# Editing a minibinder against a TlpA family protein disulfide reductase

The target is a TlpA family protein disulfide reductase from Gammaproteobacteria.

Target sequence: MSFCKKRAGTLFLSVLLLAAVACTPDEEPPPGYETLDGSRIDFSRLLGKVVLINYWAEWCTPCRQEIPALNALQEEFSGQVVVLGVNFDGVTGDELREQADKMGITFAQLTQDPRAVFDATPSGVLPETLVIDRRGKFQQVLLGPQSVRSLRHVVASLPEEMAVGE

Starting binder sequence: QYDPNAPATLERDPEGNPYLLFRSEEVFDQFMDRLEEEGVDAPIGLAYIFEDGRIKEVHVLAYKPLTDEQREQVLRIFEEVKREQ

A model of the two together, with the target as the first chain:
């Protein structure tokens, strides 16, 4: 809550020196990144999970080749791995929905590029997947298509989940 | 003679699947250049692993089964590049 609306005047002239400044706090935008379906992703709430941020485009044939593997990985590791898509061309709204459907994507789509959060240098290559470990740290970049097997390898190679009692 | 600190090693994941691990970006670049020079079109994906803001390792994994020819080409080039170190 950062702002109050200013209101001039009161209904009660001299009896109340209440300038009823009606402090309706400015609506701060919800934290995080908006998804295609209107929900929001707050990366701080994803701590404890592996996050894959997959950059793709409708014209990218190798992206289409790997998307079933990404869908399968998220299903296999439900609750432990979250896959988030970002359209490389920056399309949003109905166009993004249509392209994602045509690509067979079943994981959530961000409408804004979160790359700056992770200080990750763009590779200029698609598909590109940023790998964020369970502590929210950017650990790896995957370039080129992946299989479910290679994605399992990636997840298994990340720094340990917190040891019991940490 | 396996050296876990060598610039490049052939590794296996816990499921026994092979992958190439490069600890030297220079050696990795030489390997990739050699694949391109020889026209090797193998279905490989790359994982760049960072530590302290810099590349620690690069892993090379197949995203589809390699043909016998592709496997021979990849492994031969890998060994040649290692030997040139």
């Amino acid at each position: 809550m950062s702002f109050c609306k200013k209101r001039a005047g009161t209904l009660f002239l001299s009896v109340l020196l209440l300038a009823a400044v009606a402090c309706t706090p400015d609506e701060e935008p919800p934290p995080g990144y908006e998804t295609l379906d209107g929900s929001r992703i707050d990366f701080s709430r994803l701590l404890g999970k592996v996050v894959l941020i997959n950059y793709w485009a409708e014209w990218c044939t190798p992206c289409r080749q790997e998307i079933p593997a990404l869908n399968a990985l998220q299903e296999e590791f439900s609750g432990q791995v979250v896959v988030l898509g970002v359209n490389f061309d920056g399309v949003t709204g109905d166009e993004l929905r249509e392209q994602a459907d045509k690509m067979g994507i079943t994981f959530a789509q961000l409408t804004q590029d979160p790359r700056a959060v992770f200080d990750a240098t763009p590779s200029g290559v698609l598909p590109e997947t940023l790998v964020i470990d369970r502590r929210g740290k950017f650990q790896q970049v995957l370039l080129g298509p992946q299989s479910v097997r290679s994605l399992r390898h990636v997840v298994a190679s990340l720094p340990e989940e917190m040891a019991v009692g940490e | 003679q396996y050296d876990p600190n060598a610039p490049a090693t052939l590794e296996r994941d816990p499921e026994g699947n092979p992958y190439l691990l490069f600890r030297s970006e220079e050696v990795f670049d030489q390997f990739m250049d050699r694949l391109e020079e020889e026209g090797v079109d193998a279905p490989i994906g790359l994982a760049y692993i960072f530590e302290d803001g810099r590349i620690k390792e690069v892993h090379v994994l197949a995203y589809k089964p390699l043909t016998d020819e592709q496997r021979e080409q990849v492994l031969r080039i890998f060994e040649e590049v290692k030997r040139e170190q």

All structures and effects on binding described here are computed predictions, untested by experiment.

## Design 1: K64Q

With K64Q, predicted affinity decreases sharply. The binder's K64 sits in a loop and only grazes target Q65, yet with glutamine there the binder cannot be placed reliably. The lost positive charge may matter, but so faint a contact does not explain the result. The starting binder remains the parent sequence, on which the next edit is made.

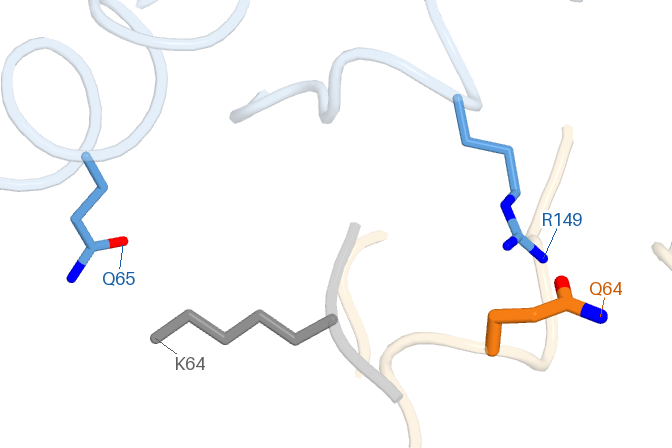
K64Q laid onto the parent's pose near target Q65 and R149, with the old side chain gray, the new one orange and target residues blue. Only one of the repeated predictions is pictured each time, with dashes for its possible hydrogen bonds; only those that persist from model to model count as bonds in the text.

## Design 2: Y48I

Y48I is predicted to improve binding. In the binder's third strand, Y48 forms a backbone hydrogen bond with V141 of a target strand and rests against target L143. Isoleucine keeps both interactions and also nestles against V141. Its branched, nonpolar side chain favors strands and probably fits these aliphatic neighbors better. Y48I joins the parent sequence.

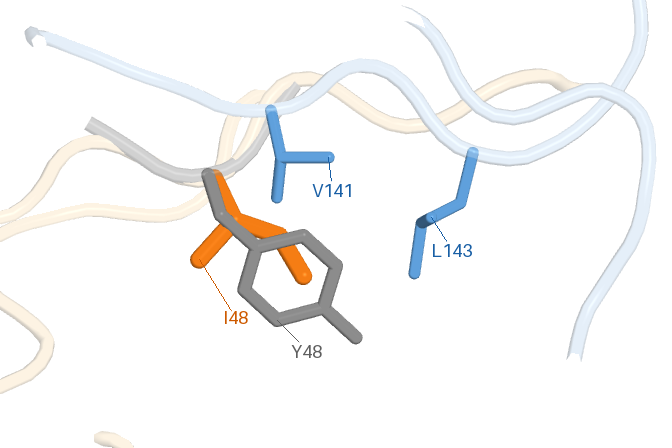
Y48I beside target V141 and L143.

## Design 3: Y19N

Y19N is expected to hurt binding. The tyrosine, in the binder's second strand, lies against H153 on a target helix, which the shorter asparagine scarcely reaches. Binder D13 also loses contact with H153, and binder N17 loses its hydrogen bond and packing with target R149. The ring may therefore support this whole patch, and Y19 stays.

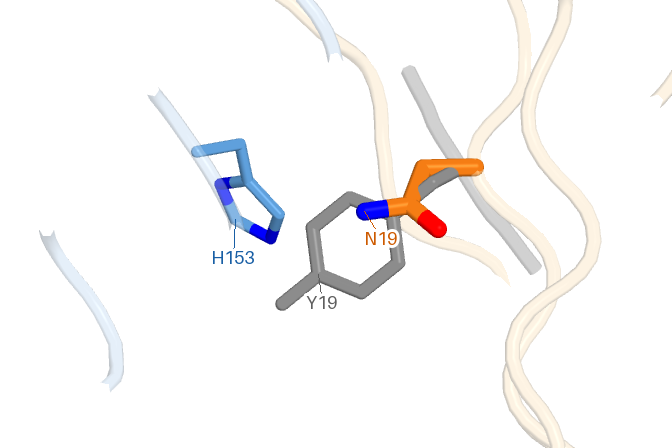
Y19N beside target H153.

## Design 4: I48P

I48P is predicted to impair binding severely. Isoleucine pairs with the backbone of target V141 and contacts both V141 and L143, whereas the proline design has no dependable bound arrangement. Proline lacks an amide hydrogen and restricts the backbone, so it probably disrupts the strand pairing. The edit is dropped.

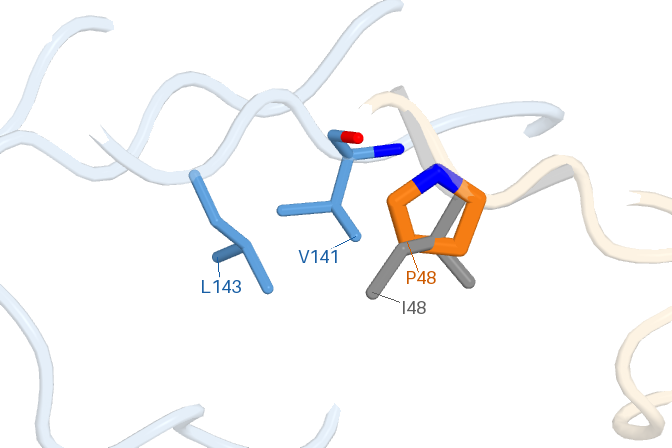
I48P with target V141 and L143.

## Design 5: I48W

Predicted affinity decreases steeply with I48W. Tryptophan preserves the backbone hydrogen bond to target V141 and the contact with target L143 but, like the original tyrosine, lacks isoleucine's packing against V141. A large, flat ring seems poorly suited to this spot. The parent sequence keeps I48.

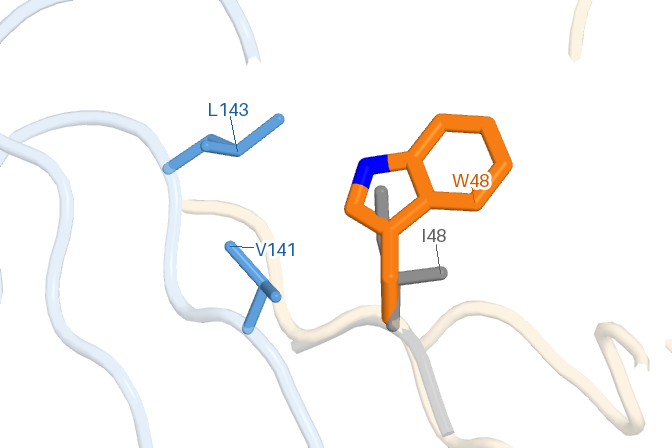
I48W next to target V141 and L143.

## Design 6: L61E/Y63H

Together, L61E/Y63H are expected to hurt binding badly. L61, in the binder's fourth strand, leans on target S150 and H153, while the binder's loop residue Y63 covers target P145, Q146 and S147. After the edits, the binder's placement is uncertain. Burying a charge at 61 or shrinking the ring at 63 could each be costly, but their effects cannot be separated. Neither is kept.

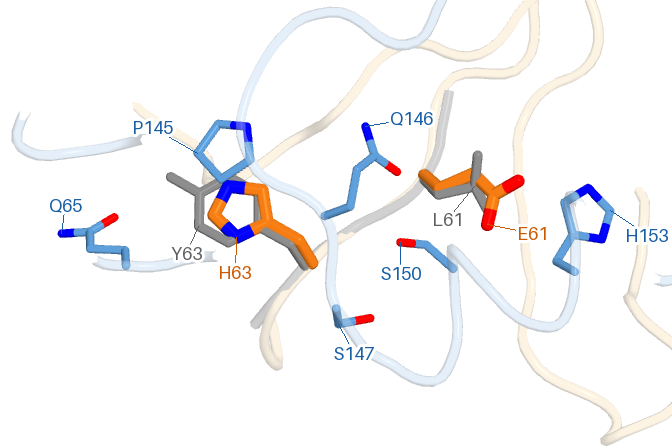
L61E/Y63H laid onto the parent's pose, with target Q65, P145, Q146, S147, S150 and H153.

## Design 7: A62P

With A62P, predicted affinity increases. Alanine and proline alike only brush target S147 from the binder's fourth strand, so the contacts do not explain the gain. Proline may stiffen the backbone between binder L61 and Y63, holding them ready to meet the target. The parent sequence now carries Y48I/A62P.

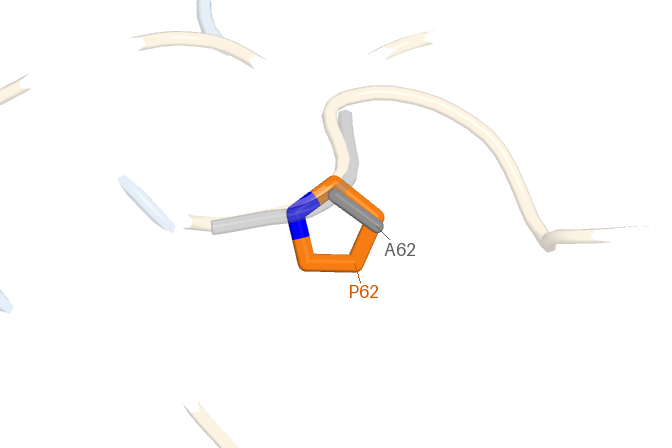
A62P, with no target residue near enough to be drawn.

## Design 8: L46K

L46K is predicted to impair binding greatly. In the binder's third strand, L46 meets target L143 through both packing and a backbone hydrogen bond, and its backbone also bonds to target Q146. Lysine retains the L143 interactions but loses the bond to Q146. That loss, or the cost of putting a charge beside a nonpolar surface, may be responsible. L46 stays.

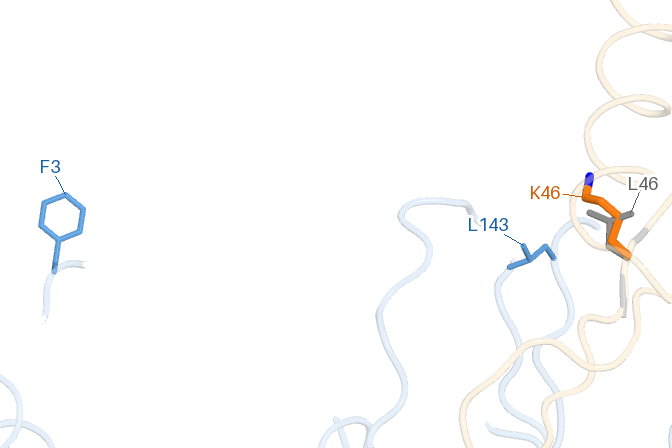
L46K with target F3 and L143.

## Design 9: D13Y

D13Y brings a large decrease in predicted affinity. The aspartate, in the binder's first strand, makes only glancing contact with target R149 and H153, and with tyrosine no convincing complex emerges. Its negative charge may complement R149 from a distance, or the ring may crowd the interface edge. The parent sequence is unchanged.

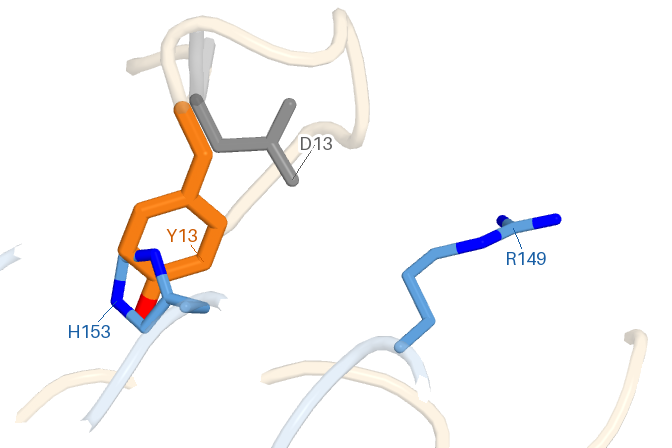
D13Y laid onto the parent's pose near target R149 and H153.

## Design 10: A42G

A42G is expected to hurt binding. This binder loop position has no consistent contact with the target before or after the edit, so the interface offers no explanation. Glycine may loosen the loop leading into the third strand. Alanine is retained.

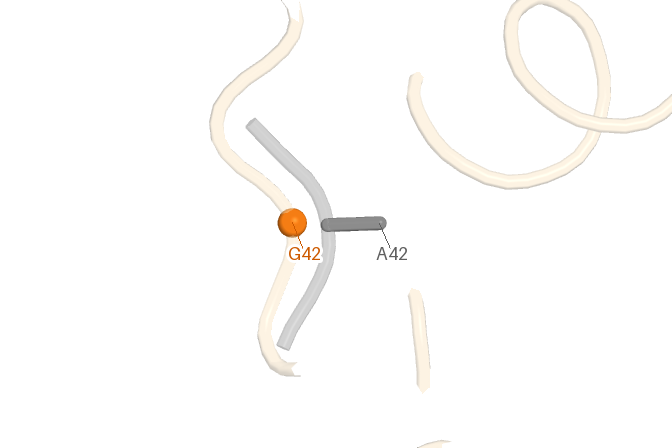
A42G, with no target residue close enough to show.

## Design 11: Y19H

Predicted affinity decreases sharply with Y19H. Unlike tyrosine, which lies against target H153, histidine makes no lasting target contact. Binder H59 also loses its hydrogen bond to H153, and binder L61 comes away from target S150 and H153. A new contact between binder E15 and target R149 does not compensate. As with Y19N, a smaller polar residue appears to unsettle neighboring contacts along the target helix, and Y19 stays.

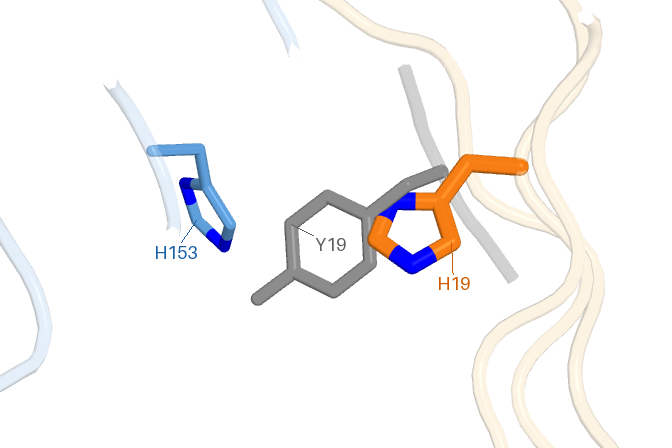
Y19H near target H153.

## Design 12: I48H

I48H is predicted to impair binding strongly. Histidine keeps the backbone hydrogen bond to target V141 and still lies against V141 and L143, so contacts alone do not account for the drop. A polar ring is probably a poor partner for these hydrocarbon side chains even when it reaches them. I48 remains in the parent sequence.

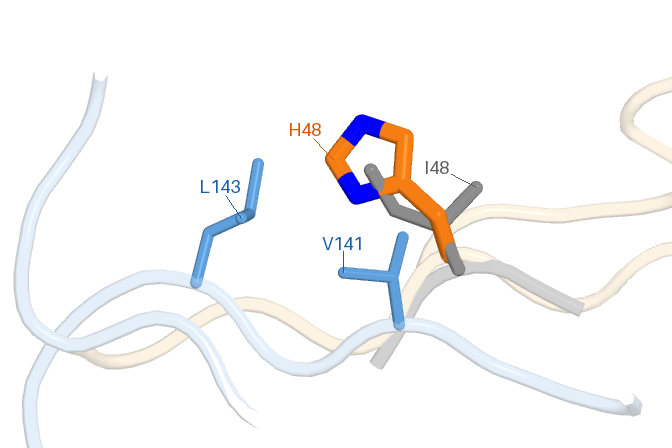
I48H beside target V141 and L143.

## Design 13: P62H/Y63N

The pair P62H/Y63N is expected to hurt binding severely. Histidine at 62 skims target S147, as proline does. At 63, asparagine stays against target Q146 but trades tyrosine's packing with target P145 for a hydrogen bond to that residue's backbone. Binder F50 also loses contact with target Q140. Losing proline's rigidity, tyrosine's broad surface or both may outweigh the new bond. Neither edit is carried forward.

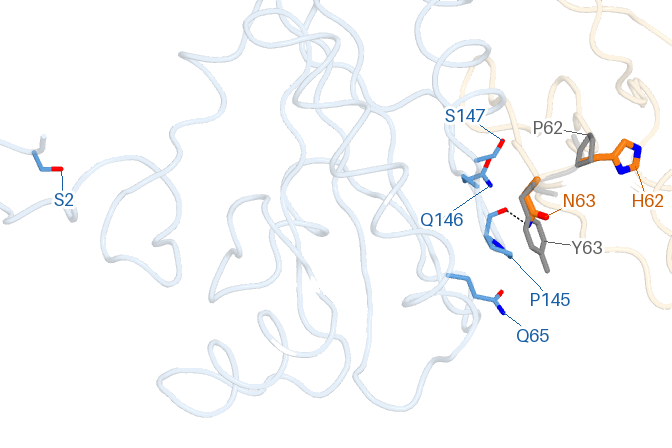
P62H/Y63N with target S2, Q65, P145, Q146 and S147.

## Design 14: L46F/I48L

L46F/I48L leaves predicted affinity about the same. Both binder positions keep their backbone pairing and packing with the target strand at V141 and L143, although F46 lacks the bond to target Q146. L46K loses that bond too, which hints that charge is lysine's greater problem. These positions seem to tolerate some other nonpolar residues, though the two edits could offset each other. The parent sequence keeps L46 and I48.

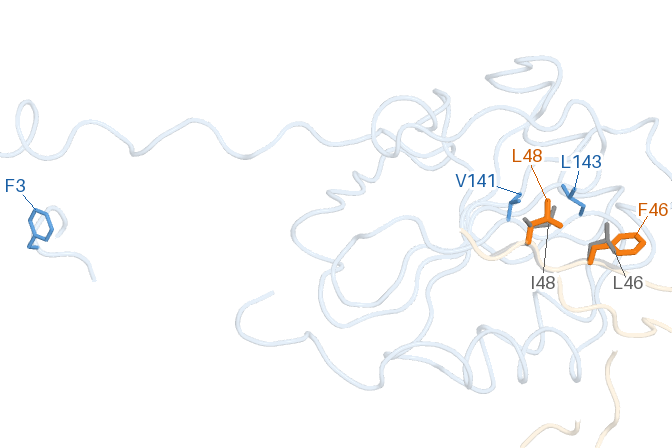
L46F/I48L with target F3, V141 and L143.

## Design 15: N17E/A47Q

N17E/A47Q is predicted to improve binding. In the binder's second strand, glutamate at 17 stays against target R149 and replaces asparagine's hydrogen bond with a salt bridge. In the third strand, A47 hardly reaches target Q140, V141, L142 and V154. The longer glutamine fits against L142 and V154 and forms hydrogen bonds to target Q146 and the backbone of target S150. Charge pairing and filling the space between the target's strand and helix could both contribute, but neither edit is tested alone. Both are kept.

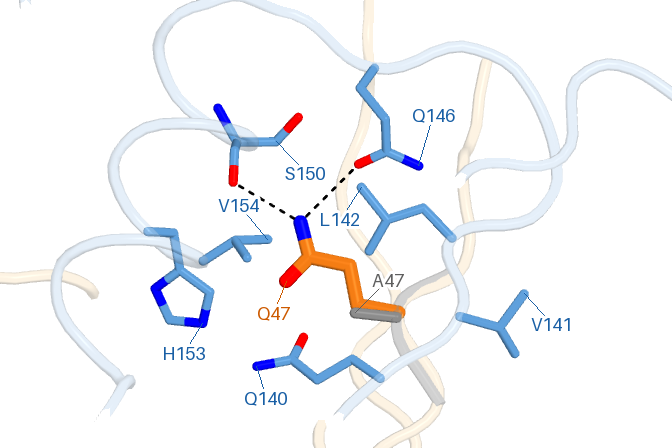
A47Q among target Q140, V141, L142, Q146, S150, H153 and V154.

## The final design: N17E/A47Q/Y48I/A62P

The best design overall carries N17E/A47Q/Y48I/A62P. Its predicted binding is far better than that of the starting binder, and its interface is modeled with confidence.

Final binder sequence: QYDPNAPATLERDPEGEPYLLFRSEEVFDQFMDRLEEEGVDAPIGLQIIFEDGRIKEVHVLPYKPLTDEQREQVLRIFEEVKREQ

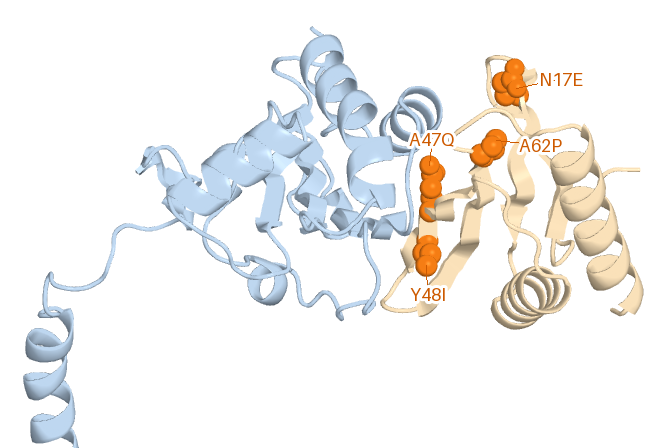
The whole final complex, with the target pale blue, the binder pale orange and side chains that differ from the start as orange spheres.

## What this target wants from a binder

The predictions favor a binder strand that pairs with the target's strand, with backbone hydrogen bonds from binder L46, I48 and F50 to target L143, V141 and Q139, respectively. Nonpolar side chains suit this stretch, especially a compact aliphatic one at 48, and binder I49 adds contact with target Q140. At binder 47, the favored design has a glutamine long enough to combine packing with hydrogen bonds.

Along the target helix, the predictions favor acidic residues near R149, which forms salt bridges with binder E15 and E17 in the final model. Target H153 is met by the binder's Y19 ring, nonpolar L61 and hydrogen-bonding H59. Proline is favored at binder 62, beside Y63, which covers target P145 and Q146 and bonds to target Q65.

The predictions argue against lysine at binder 46, proline or aromatic rings at 48, smaller polar residues at 19, and the paired edits L61E/Y63H and P62H/Y63N. They also favor keeping binder D13, A42 and K64, where the edits tried lower predicted affinity even though these residues make little or no contact with the target.